# Reading a nanobody interface, swap by swap

The target is N-acetyl-S-hydroxy-L-cysteine reductase from Bacillales, possibly just one domain of it. The site spans strands, helices and loops, mixing hydrophobic side chains with charged ones.

Target sequence: MSDVVNIVVWSKKGCSYCEEVKNYLNEKGFPFQNIDVSEKEKLRDILQVKYGVRHVPVVEIGRGNQYQGITEIGIEHLDLALANHAQIKEAKR

Starting nanobody sequence: EVQLVESGGGVVQPGRSLRLSCAASGFTISDDEMHWVRQAPGKGLEWIGNIYTDGGTMYNPSLKSLVTISRDDSTNTLYLQMNSLRAEDTAIYYCARISLYPGSEEPSDVSWGKGTLVTVSS

A model of the two together, with the target as the first chain:
């Protein structure tokens, strides 16, 4: 059922970097779930306690006990994480 | 209508184990992202871990060898298993729910329980 990674994007309205992330995932054909923090300070509180940041986008990628969070701005960080999860899956074949 | 009720707290001796429960109503627990967070007296919030919709988990690296998060979909209940309890684990423990939407731009909601107090005392 879930041999592909699960992806969760923390985003807000009017965030150009958030849209860049979503566009990249869509272009590559990766489905994702969205957590929209627009005007929800309590949601940003969870980001703060989990990752020490209040900004978006934050992208979570993984499955099972192999999830990671990407808090850095830039598609290259997302691309590296996606490649790492693909390599882990292939290595465990 | 969303409610989260934590239970299972109390006074325990150091070195013991404890399982906390979070009974959820008003939503299906496996549809959303569920978190455990704690707050020690006079301190800020500390994230313990979460369980994703696929059942996968992520933990605070400083706690990962001591805690386990699970859920029981048939009773709509989230669990936190804590082992080898220490005095610094004394805190109010909260569960939290974050609603998820597939690829949508709908605003998410967050719900917090009222917390359950754990006191680790010799």
């Amino acid at each position: 059922m879930s041999d592909v990674v699960n992806i969760v994007v923390w985003s807000k309205k009017g965030c150009s970097y958030c849209e860049e992330v979503k566009n990249y995932l869509n272009e590559k054909g990766f489905p994702f779930q969205n957590i929209d923090v627009s005007e929800k300070e309590k949601l940003r509180d969870i980001l703060q306690v989990k990752y020490g940041v209040r900004h978006v986008p934050v992208v979570e990628i993984g499955r099972g006990n192999q999830y990671q969070g990407i808090t850095e701005i830039g598609i290259e960080h997302l691309d590296l994480a996606l490649a790492n999860h693909a390599q882990i899956k292939e290595a465990k074949r | 209508e969303v409610q989260l009720v934590e239970s299972g707290g109390g006074v325990v001796q150091p070195g013991r184990s404890l399982r906390l429960s979070c009974a959820a109503s008003g939503f299906t627990i496996s549809d959303d992202e569920m978190h455990w967070v704690r707050q020690a007296p006079g301190k800020g919030l500390e994230w313990i871990g979460n369980i994703y919709t696929d059942g996968g988990t992520m933990y605070n690296p400083s706690l990962k060898s001591l805690v386990t998060i699970s859920r029981d979909d048939s009773t709509n209940t989230l669990y936190l298993q804590m082992n080898s309890l220490r005095a610094e684990d004394t805190a109010i423990y909260y569960c939290a729910r974050i609603s998820l939407y597939p690829g949508s731009e709908e605003p998410s909601d967050v719900s917090w329980g009222k917390g359950t107090l754990v006191t680790v005392s010799s």

Nothing here is measured: all structures and binding effects are computational predictions. Each design is made from the best design so far and compared with it, and every swap is in the binder.

## 1. A swap in CDR1

What verdict would you give Glu33 to Gly? Neutral; predicted binding is about flat. The binder's Glu33 sits near the target's Glu60, another negative charge, while glycine makes no lasting contact. Removing the apparent repulsion brings no clear benefit, so the swap is dropped.

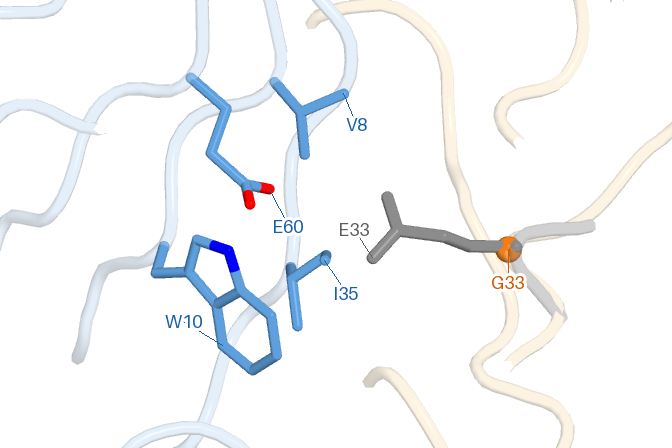
Glu33 to Gly, with the old side chain gray, the new residue orange, and target Val8, Trp10, Ile35 and Glu60 blue. In every panel, a dashed line is a polar contact in that particular model; the discussion ignores those that don't recur across predictions.

## 2. Swaps in CDR2 and CDR3

Should you expect Asp54 to Ser with Ile98 to Leu to leave binding intact, or change it? The prediction is a change for the worse.

Serine keeps the hydrogen bond to target Tyr67. Ile98 nestles against the target's Trp10, Ile35, Leu43 and Ile46, but leucine retains only Trp10 and Ile46. Its different branching may fit this hydrophobic patch less well, though neither swap is tested alone. Neither is kept.

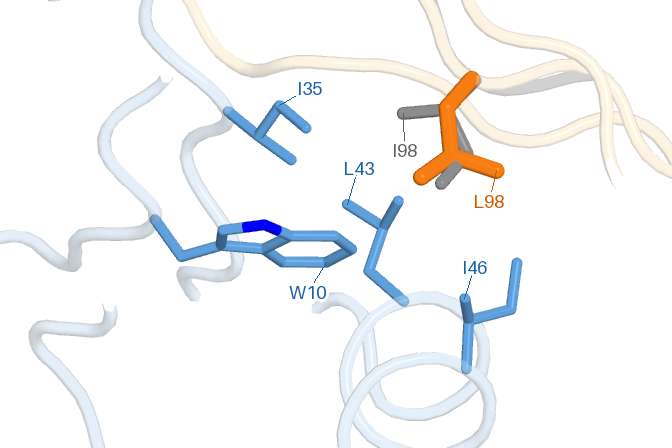
Ile98 to Leu beside target Trp10, Ile35, Leu43 and Ile46.

## 3. Two positions in CDR2

True or false: with Tyr52 to Lys and Gly56 to Ser, binding stays about equal? False; it is predicted to be far worse.

Tyr52 rests against target Val8, Glu60 and Tyr67 and hydrogen-bonds to Lys50 and Glu60, while Gly56 only grazes target Gly64 and Tyr67. The variant cannot be placed reliably on the target, so its contacts are unknown. Losing the ring and hydroxyl is a plausible cause, and both swaps are discarded.

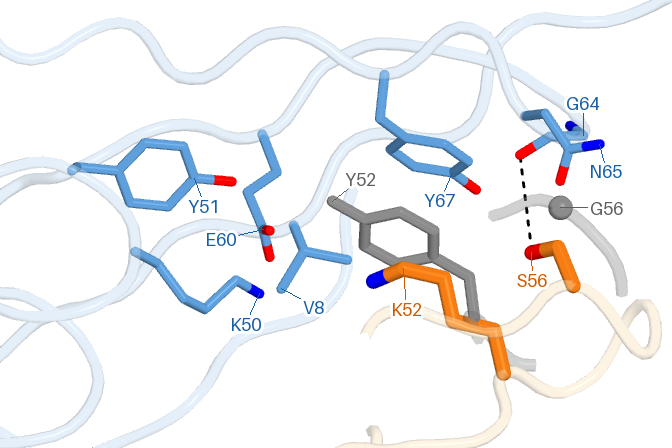
Tyr52 to Lys and Gly56 to Ser, with target Val8, Lys50, Glu60, Gly64 and Tyr67.

## 4. Late in CDR3

What is the net effect of Val110 to Gly? Essentially none on predicted binding. Valine lies against target Lys42 and Leu43, whereas glycine just brushes Leu43. Shifts elsewhere may balance out: binder His35 gains contact with target Ile46, for example, while binder Tyr52 loses target Val8. The swap is not adopted.

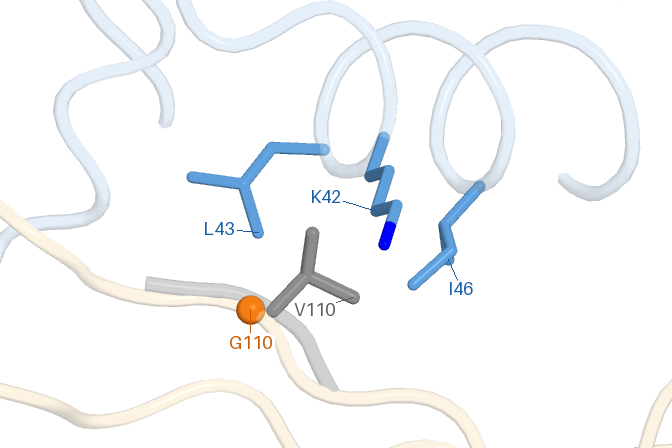
Val110 to Gly beside target Lys42, Leu43 and Ile46.

## 5. Neighbouring glutamates in CDR3

How would binding shift with Glu105 to Ser and Glu106 to Tyr? It is predicted to stay about where it is. The glutamates only skim the target around Lys13, Asn34 and Asp36, and their replacements skim Asn34 and Asp36. Little seems lost or gained, and the starting design stays.

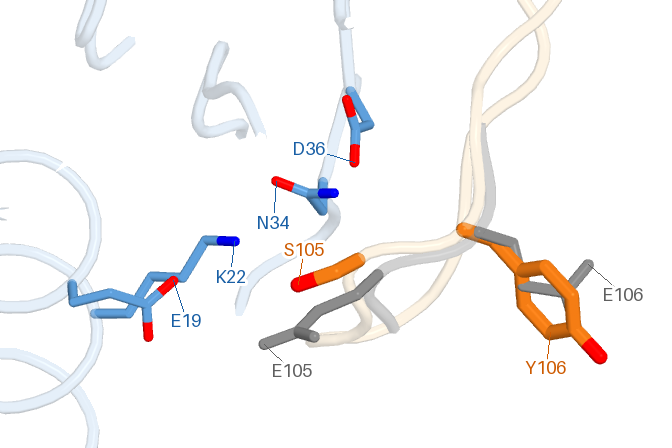
Glu105 to Ser and Glu106 to Tyr, with target Glu19, Lys22, Asn34 and Asp36.

## 6. Two tyrosines

Is a design with Tyr52 to Asp and Tyr101 to Gln going to bind worse? Yes, far worse in the prediction, and it is set aside.

No dependable arrangement of the complex emerges. Tyr101 in CDR3 normally bonds backbone to backbone with target Asn34, which glutamine could in principle do too. Suspicion therefore falls on position 52, where aspartate would remove the ring and put negative charge near target Glu60.

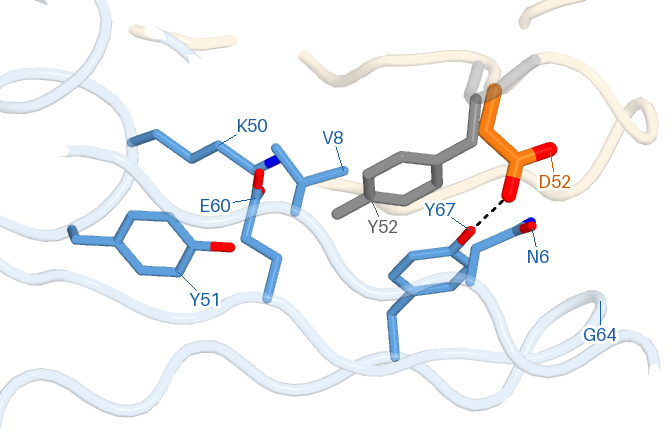
Tyr52 to Asp, with target Val8, Lys50, Glu60 and Tyr67.

## 7. Position 110 again

How would you judge Val110 to Leu? Favourably; predicted binding goes up. Both side chains lean on Lys42 and Leu43 in a target helix, so the contact partners do not explain the gain. Since glycine does about as well as valine, the longer leucine may fill space that neither reaches. Leu110 is carried forward.

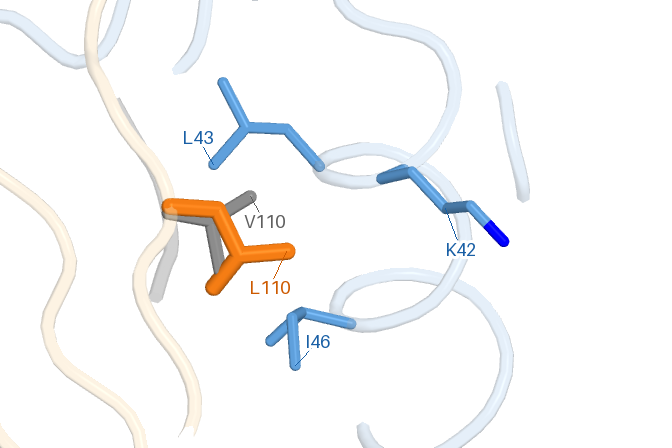
Val110 to Leu beside target Lys42, Leu43 and Ile46.

## 8. One glycine in, one out

Will Tyr52 to Gly with Gly103 to Ala preserve binding or change it? Computed binding changes greatly, for the worse.

Gly52 gives up the hydrogen bonds to target Lys50 and Glu60 and the packing against Glu60 and Tyr67. In CDR3, Ala103 settles against target Phe32, which glycine hardly reaches, but this evidently cannot compensate. Every replacement of Tyr52 has accompanied a large loss, suggesting an anchor, although each comes with a second swap. Neither swap stays.

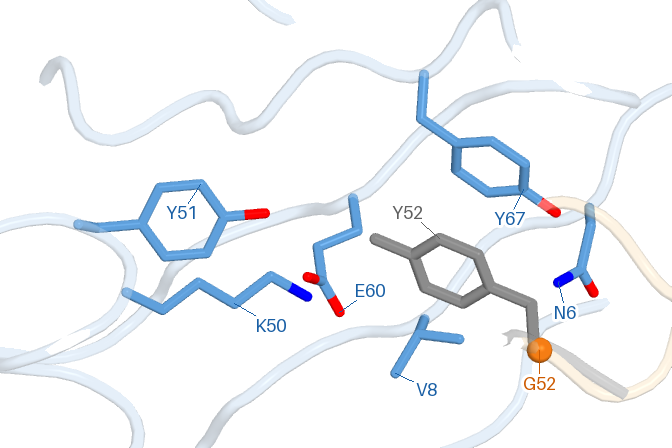
Tyr52 to Gly, with target Val8, Lys50, Glu60 and Tyr67.

## 9. A different ring in CDR3

True or false: the Tyr101 to His variant and the best design so far bind about equally? True, as modelled. Both residues make the same backbone hydrogen bond with target Asn34, which probably explains why the choice of ring matters little. Tyr101 remains.

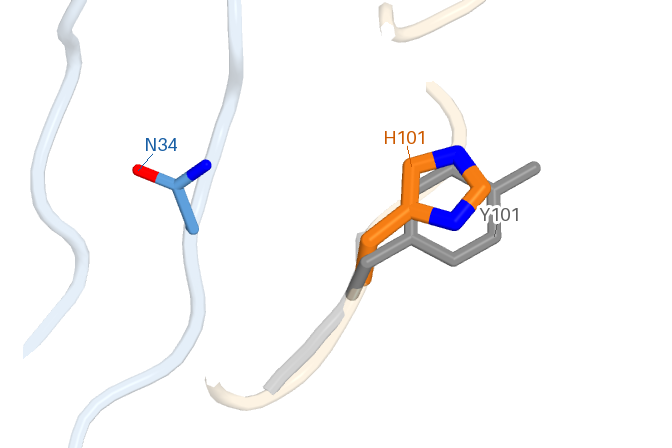
Tyr101 to His beside target Asn34.

## 10. The middle of CDR3

What do Gly103 to Asn and Pro107 to Leu add up to? No net effect on predicted binding. Both original residues touch the target only lightly. Asn103 makes a backbone hydrogen bond with target Phe32, and Leu107 lies against target Asp36 and Glu39. Closer contact need not help, perhaps because acidic neighbours offer leucine little. The pair is not kept.

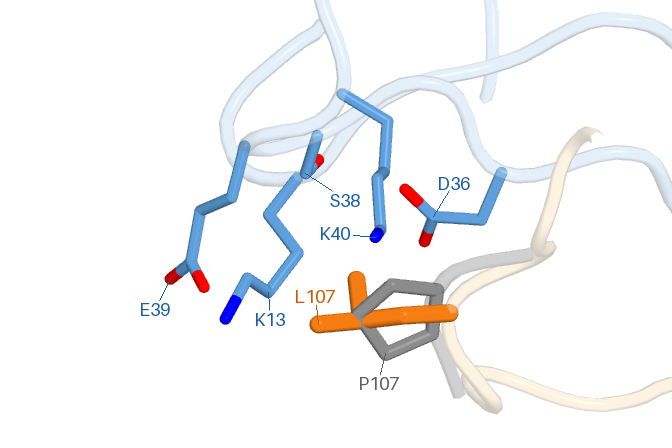
Pro107 to Leu, with target Asp36, Ser38, Glu39 and Lys40.

## 11. Tryptophans in CDR2

How would binding respond to Thr57 to Trp and Met58 to Trp? It is predicted to weaken.

Trp57 keeps the backbone bond to target Gly64 and adds packing against Gly64 and Asn65. Met58 touches target Lys50, Tyr67 and Gln68, but Trp58 loses Gln68. Flexible methionine may follow this surface better than a rigid ring, though either swap could be responsible. Both are dropped.

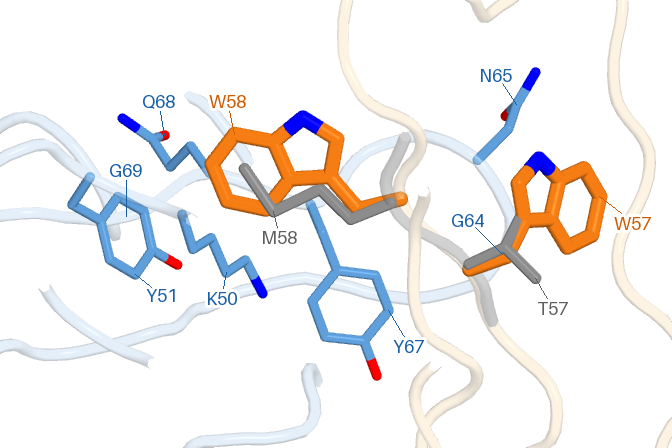
Thr57 to Trp and Met58 to Trp, with target Lys50, Gly64, Asn65, Tyr67 and Gln68.

## 12. Adjacent polar residues in CDR3

Will Ser108 to Pro with Asp109 to Leu bind worse? Yes, the predicted loss is large.

Ser108 hydrogen-bonds to the backbone of target Asp36. Proline, lacking both an amide hydrogen and a hydroxyl, merely rests against target Ile35 and Asp36. Leu109 forfeits the salt bridge from Asp109 to target Lys40 and finds no steady partner. Both losses may contribute, and neither swap is retained.

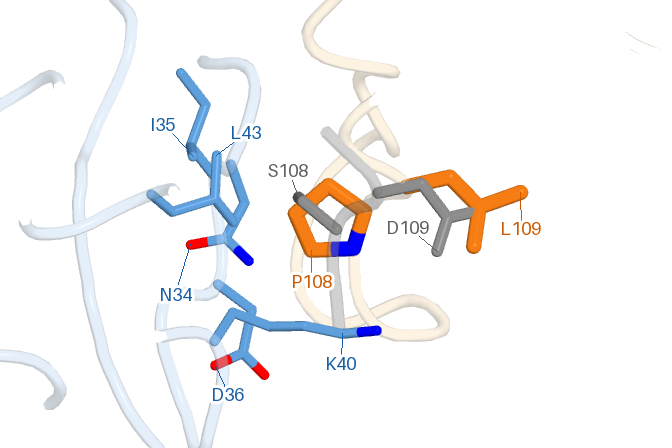
Ser108 to Pro and Asp109 to Leu, with target Ile35, Asp36 and Lys40.

## 13. Shorter acids

What is your verdict on Glu33 to Asp with Glu105 to Asp? Favourable; computed binding rises.

Asp33 still sits near the like charge of target Glu60. Asp105 turns a glancing contact into a salt bridge with target Lys22 and a backbone hydrogen bond with Lys13, despite approaching the acidic Glu19 and Asp36. Binder Pro107 also meets target Glu39. These new contacts could explain the gain, but the swaps are not separated. Both are carried forward.

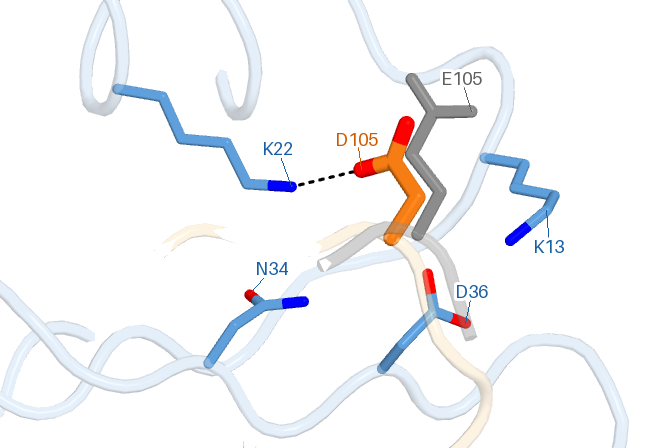
Glu105 to Asp, with target Lys13, Lys22, Asn34 and Asp36.

## 14. One histidine out, one in

Should His35 to Gln with Thr53 to His leave binding intact, or alter it? They are predicted to alter it for the worse.

In CDR1, His35 grazes target Ile46 and Lys50, and glutamine grazes only Ile46. In CDR2, His53 meets target Gln33 more fully than threonine does, while elsewhere binder Pro107 loses target Glu39. These small shifts do not clearly explain the result. The pair is left behind.

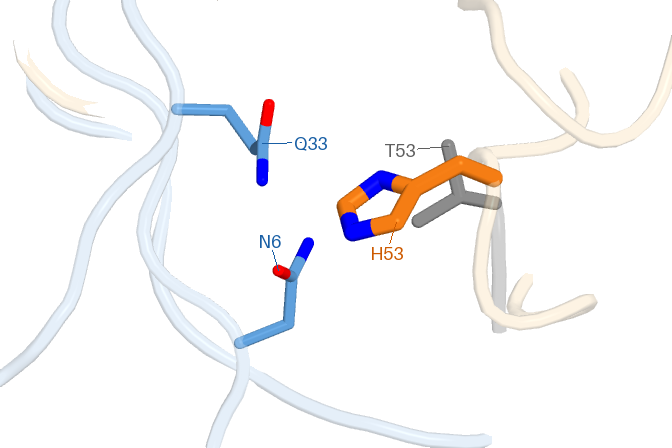
Thr53 to His beside target Asn6 and Gln33.

## 15. Hydrophobic residues in CDR1 and CDR3

True or false: Ile29 to Leu with Leu100 to Val leaves binding about the same? False; the variant is predicted to bind better.

Position 29 has no stable target contact before or after, and Val100 lies against target Gln33 and Ile35 as leucine does. Binder Thr53 now also packs against Gln33. The loops may settle more comfortably, but neither swap can take sole credit. Both join the best design so far.

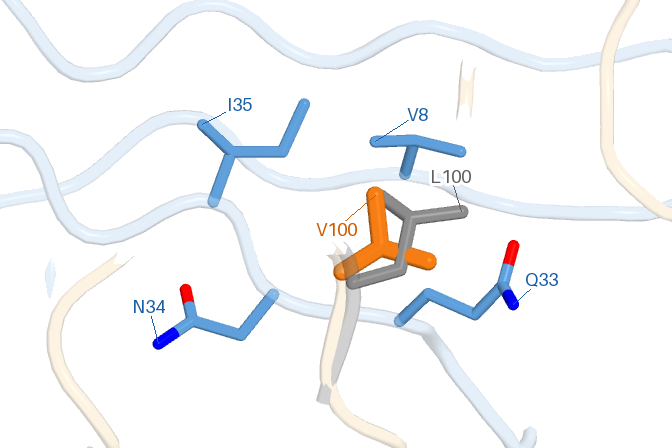
Leu100 to Val, with target Val8, Gln33, Asn34 and Ile35.

## 16. Revisiting positions 54 and 110

What is the net effect of Asp54 to Asn and Leu110 to Val? A net loss in predicted binding.

Asn54 preserves the contact with target Asn6 and the hydrogen bond to Tyr67. By now Leu110 reaches target Ile46 as well as Lys42 and Leu43, and valine falls short of Ile46. This agrees with design 7, although losing the charge at position 54 may also matter. Asp54 and Leu110 stay.

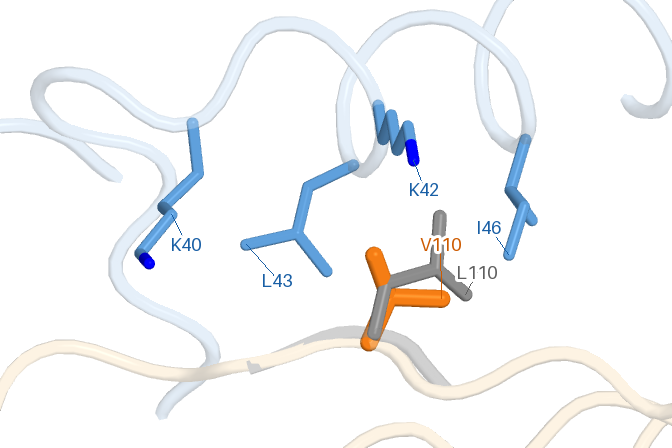
Leu110 to Val, with target Lys40, Lys42, Leu43 and Ile46.

## 17. Early in CDR3

Is the Ile98 to Asp variant going to bind worse? Yes, far worse by prediction. Aspartate still touches target Ile35 and Leu43 but loses Trp10 and Ile46, and binder Thr53 lets go of target Gln33. Placing a carboxylate among hydrophobic side chains probably strips it of water without supplying a partner. Isoleucine is retained.

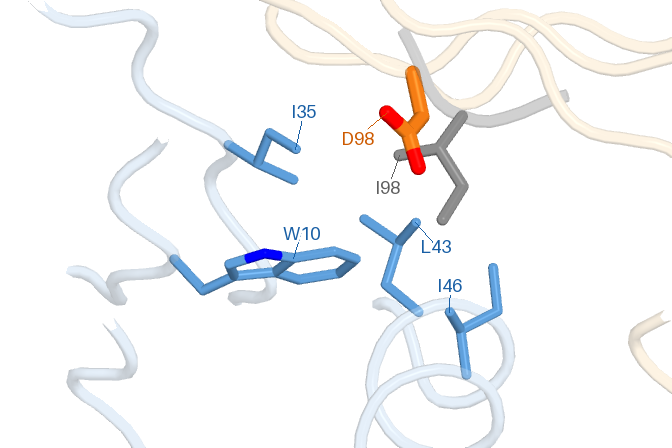
Ile98 to Asp beside target Trp10, Ile35, Leu43 and Ile46.

## 18. Position 109 on its own

How would binding shift with Asp109 to Pro? It is expected to weaken. The salt bridge to target Lys40 disappears, proline makes no lasting contact, and binder Thr53, Asp54 and Pro107 each lose some packing. The missing charge is a likely cause, consistent with design 12, though proline may also distort the loop. Asp109 stays.

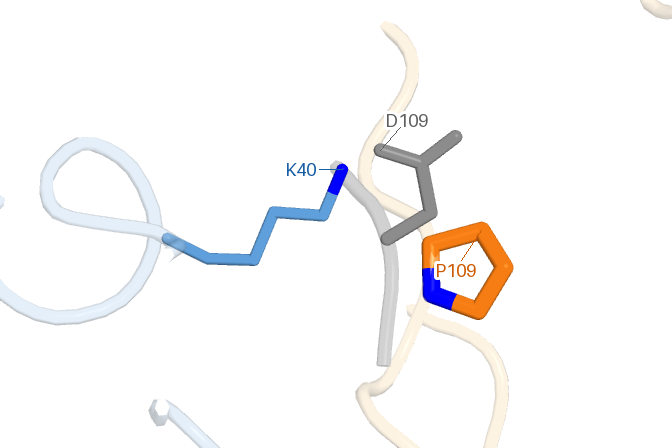
Asp109 to Pro beside target Lys40.

## What this target wants

The best design overall is design 15, which carries Ile29 to Leu, Glu33 to Asp, Leu100 to Val, Glu105 to Asp and Val110 to Leu. It is predicted to bind far better than the start, and its interface is modelled with confidence.

Final sequence: EVQLVESGGGVVQPGRSLRLSCAASGFTLSDDDMHWVRQAPGKGLEWIGNIYTDGGTMYNPSLKSLVTISRDDSTNTLYLQMNSLRAEDTAIYYCARISVYPGSDEPSDLSWGKGTLVTVSS

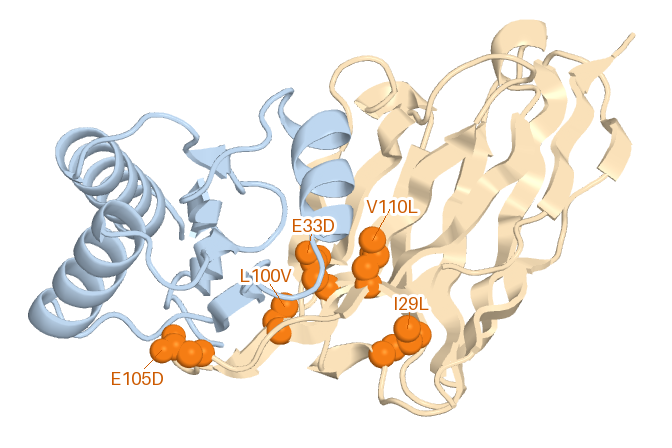
The whole final complex, with the target pale blue, the binder pale orange and side chains that differ from the start as orange spheres.

The predictions favor tyrosine at binder position 52, offering a ring to target Val8 and Tyr67 and hydrogen bonds to Lys50 and Glu60. They favor well-fitted hydrophobic side chains in CDR3: Ile98 for the target's Trp10, Ile35, Leu43 and Ile46, and Leu110 along the helix bearing Lys42.

The favored polar contacts are binder Ser108 bonding to the backbone of target Asp36, and binder Asp105 and Asp109 pairing with target Lys22 and Lys40 respectively. The support for Asp105 is shared with Asp33, just as that for Val100 is shared with Leu29. Binder positions 101, 103, 106 and 107 tolerate at least some change.

For predicted binding, avoid replacing Tyr52, putting an acid at position 98, introducing proline at 108 or 109, or placing tryptophans at both 57 and 58. Here the predictions favor a side chain's fit and chemistry over added bulk.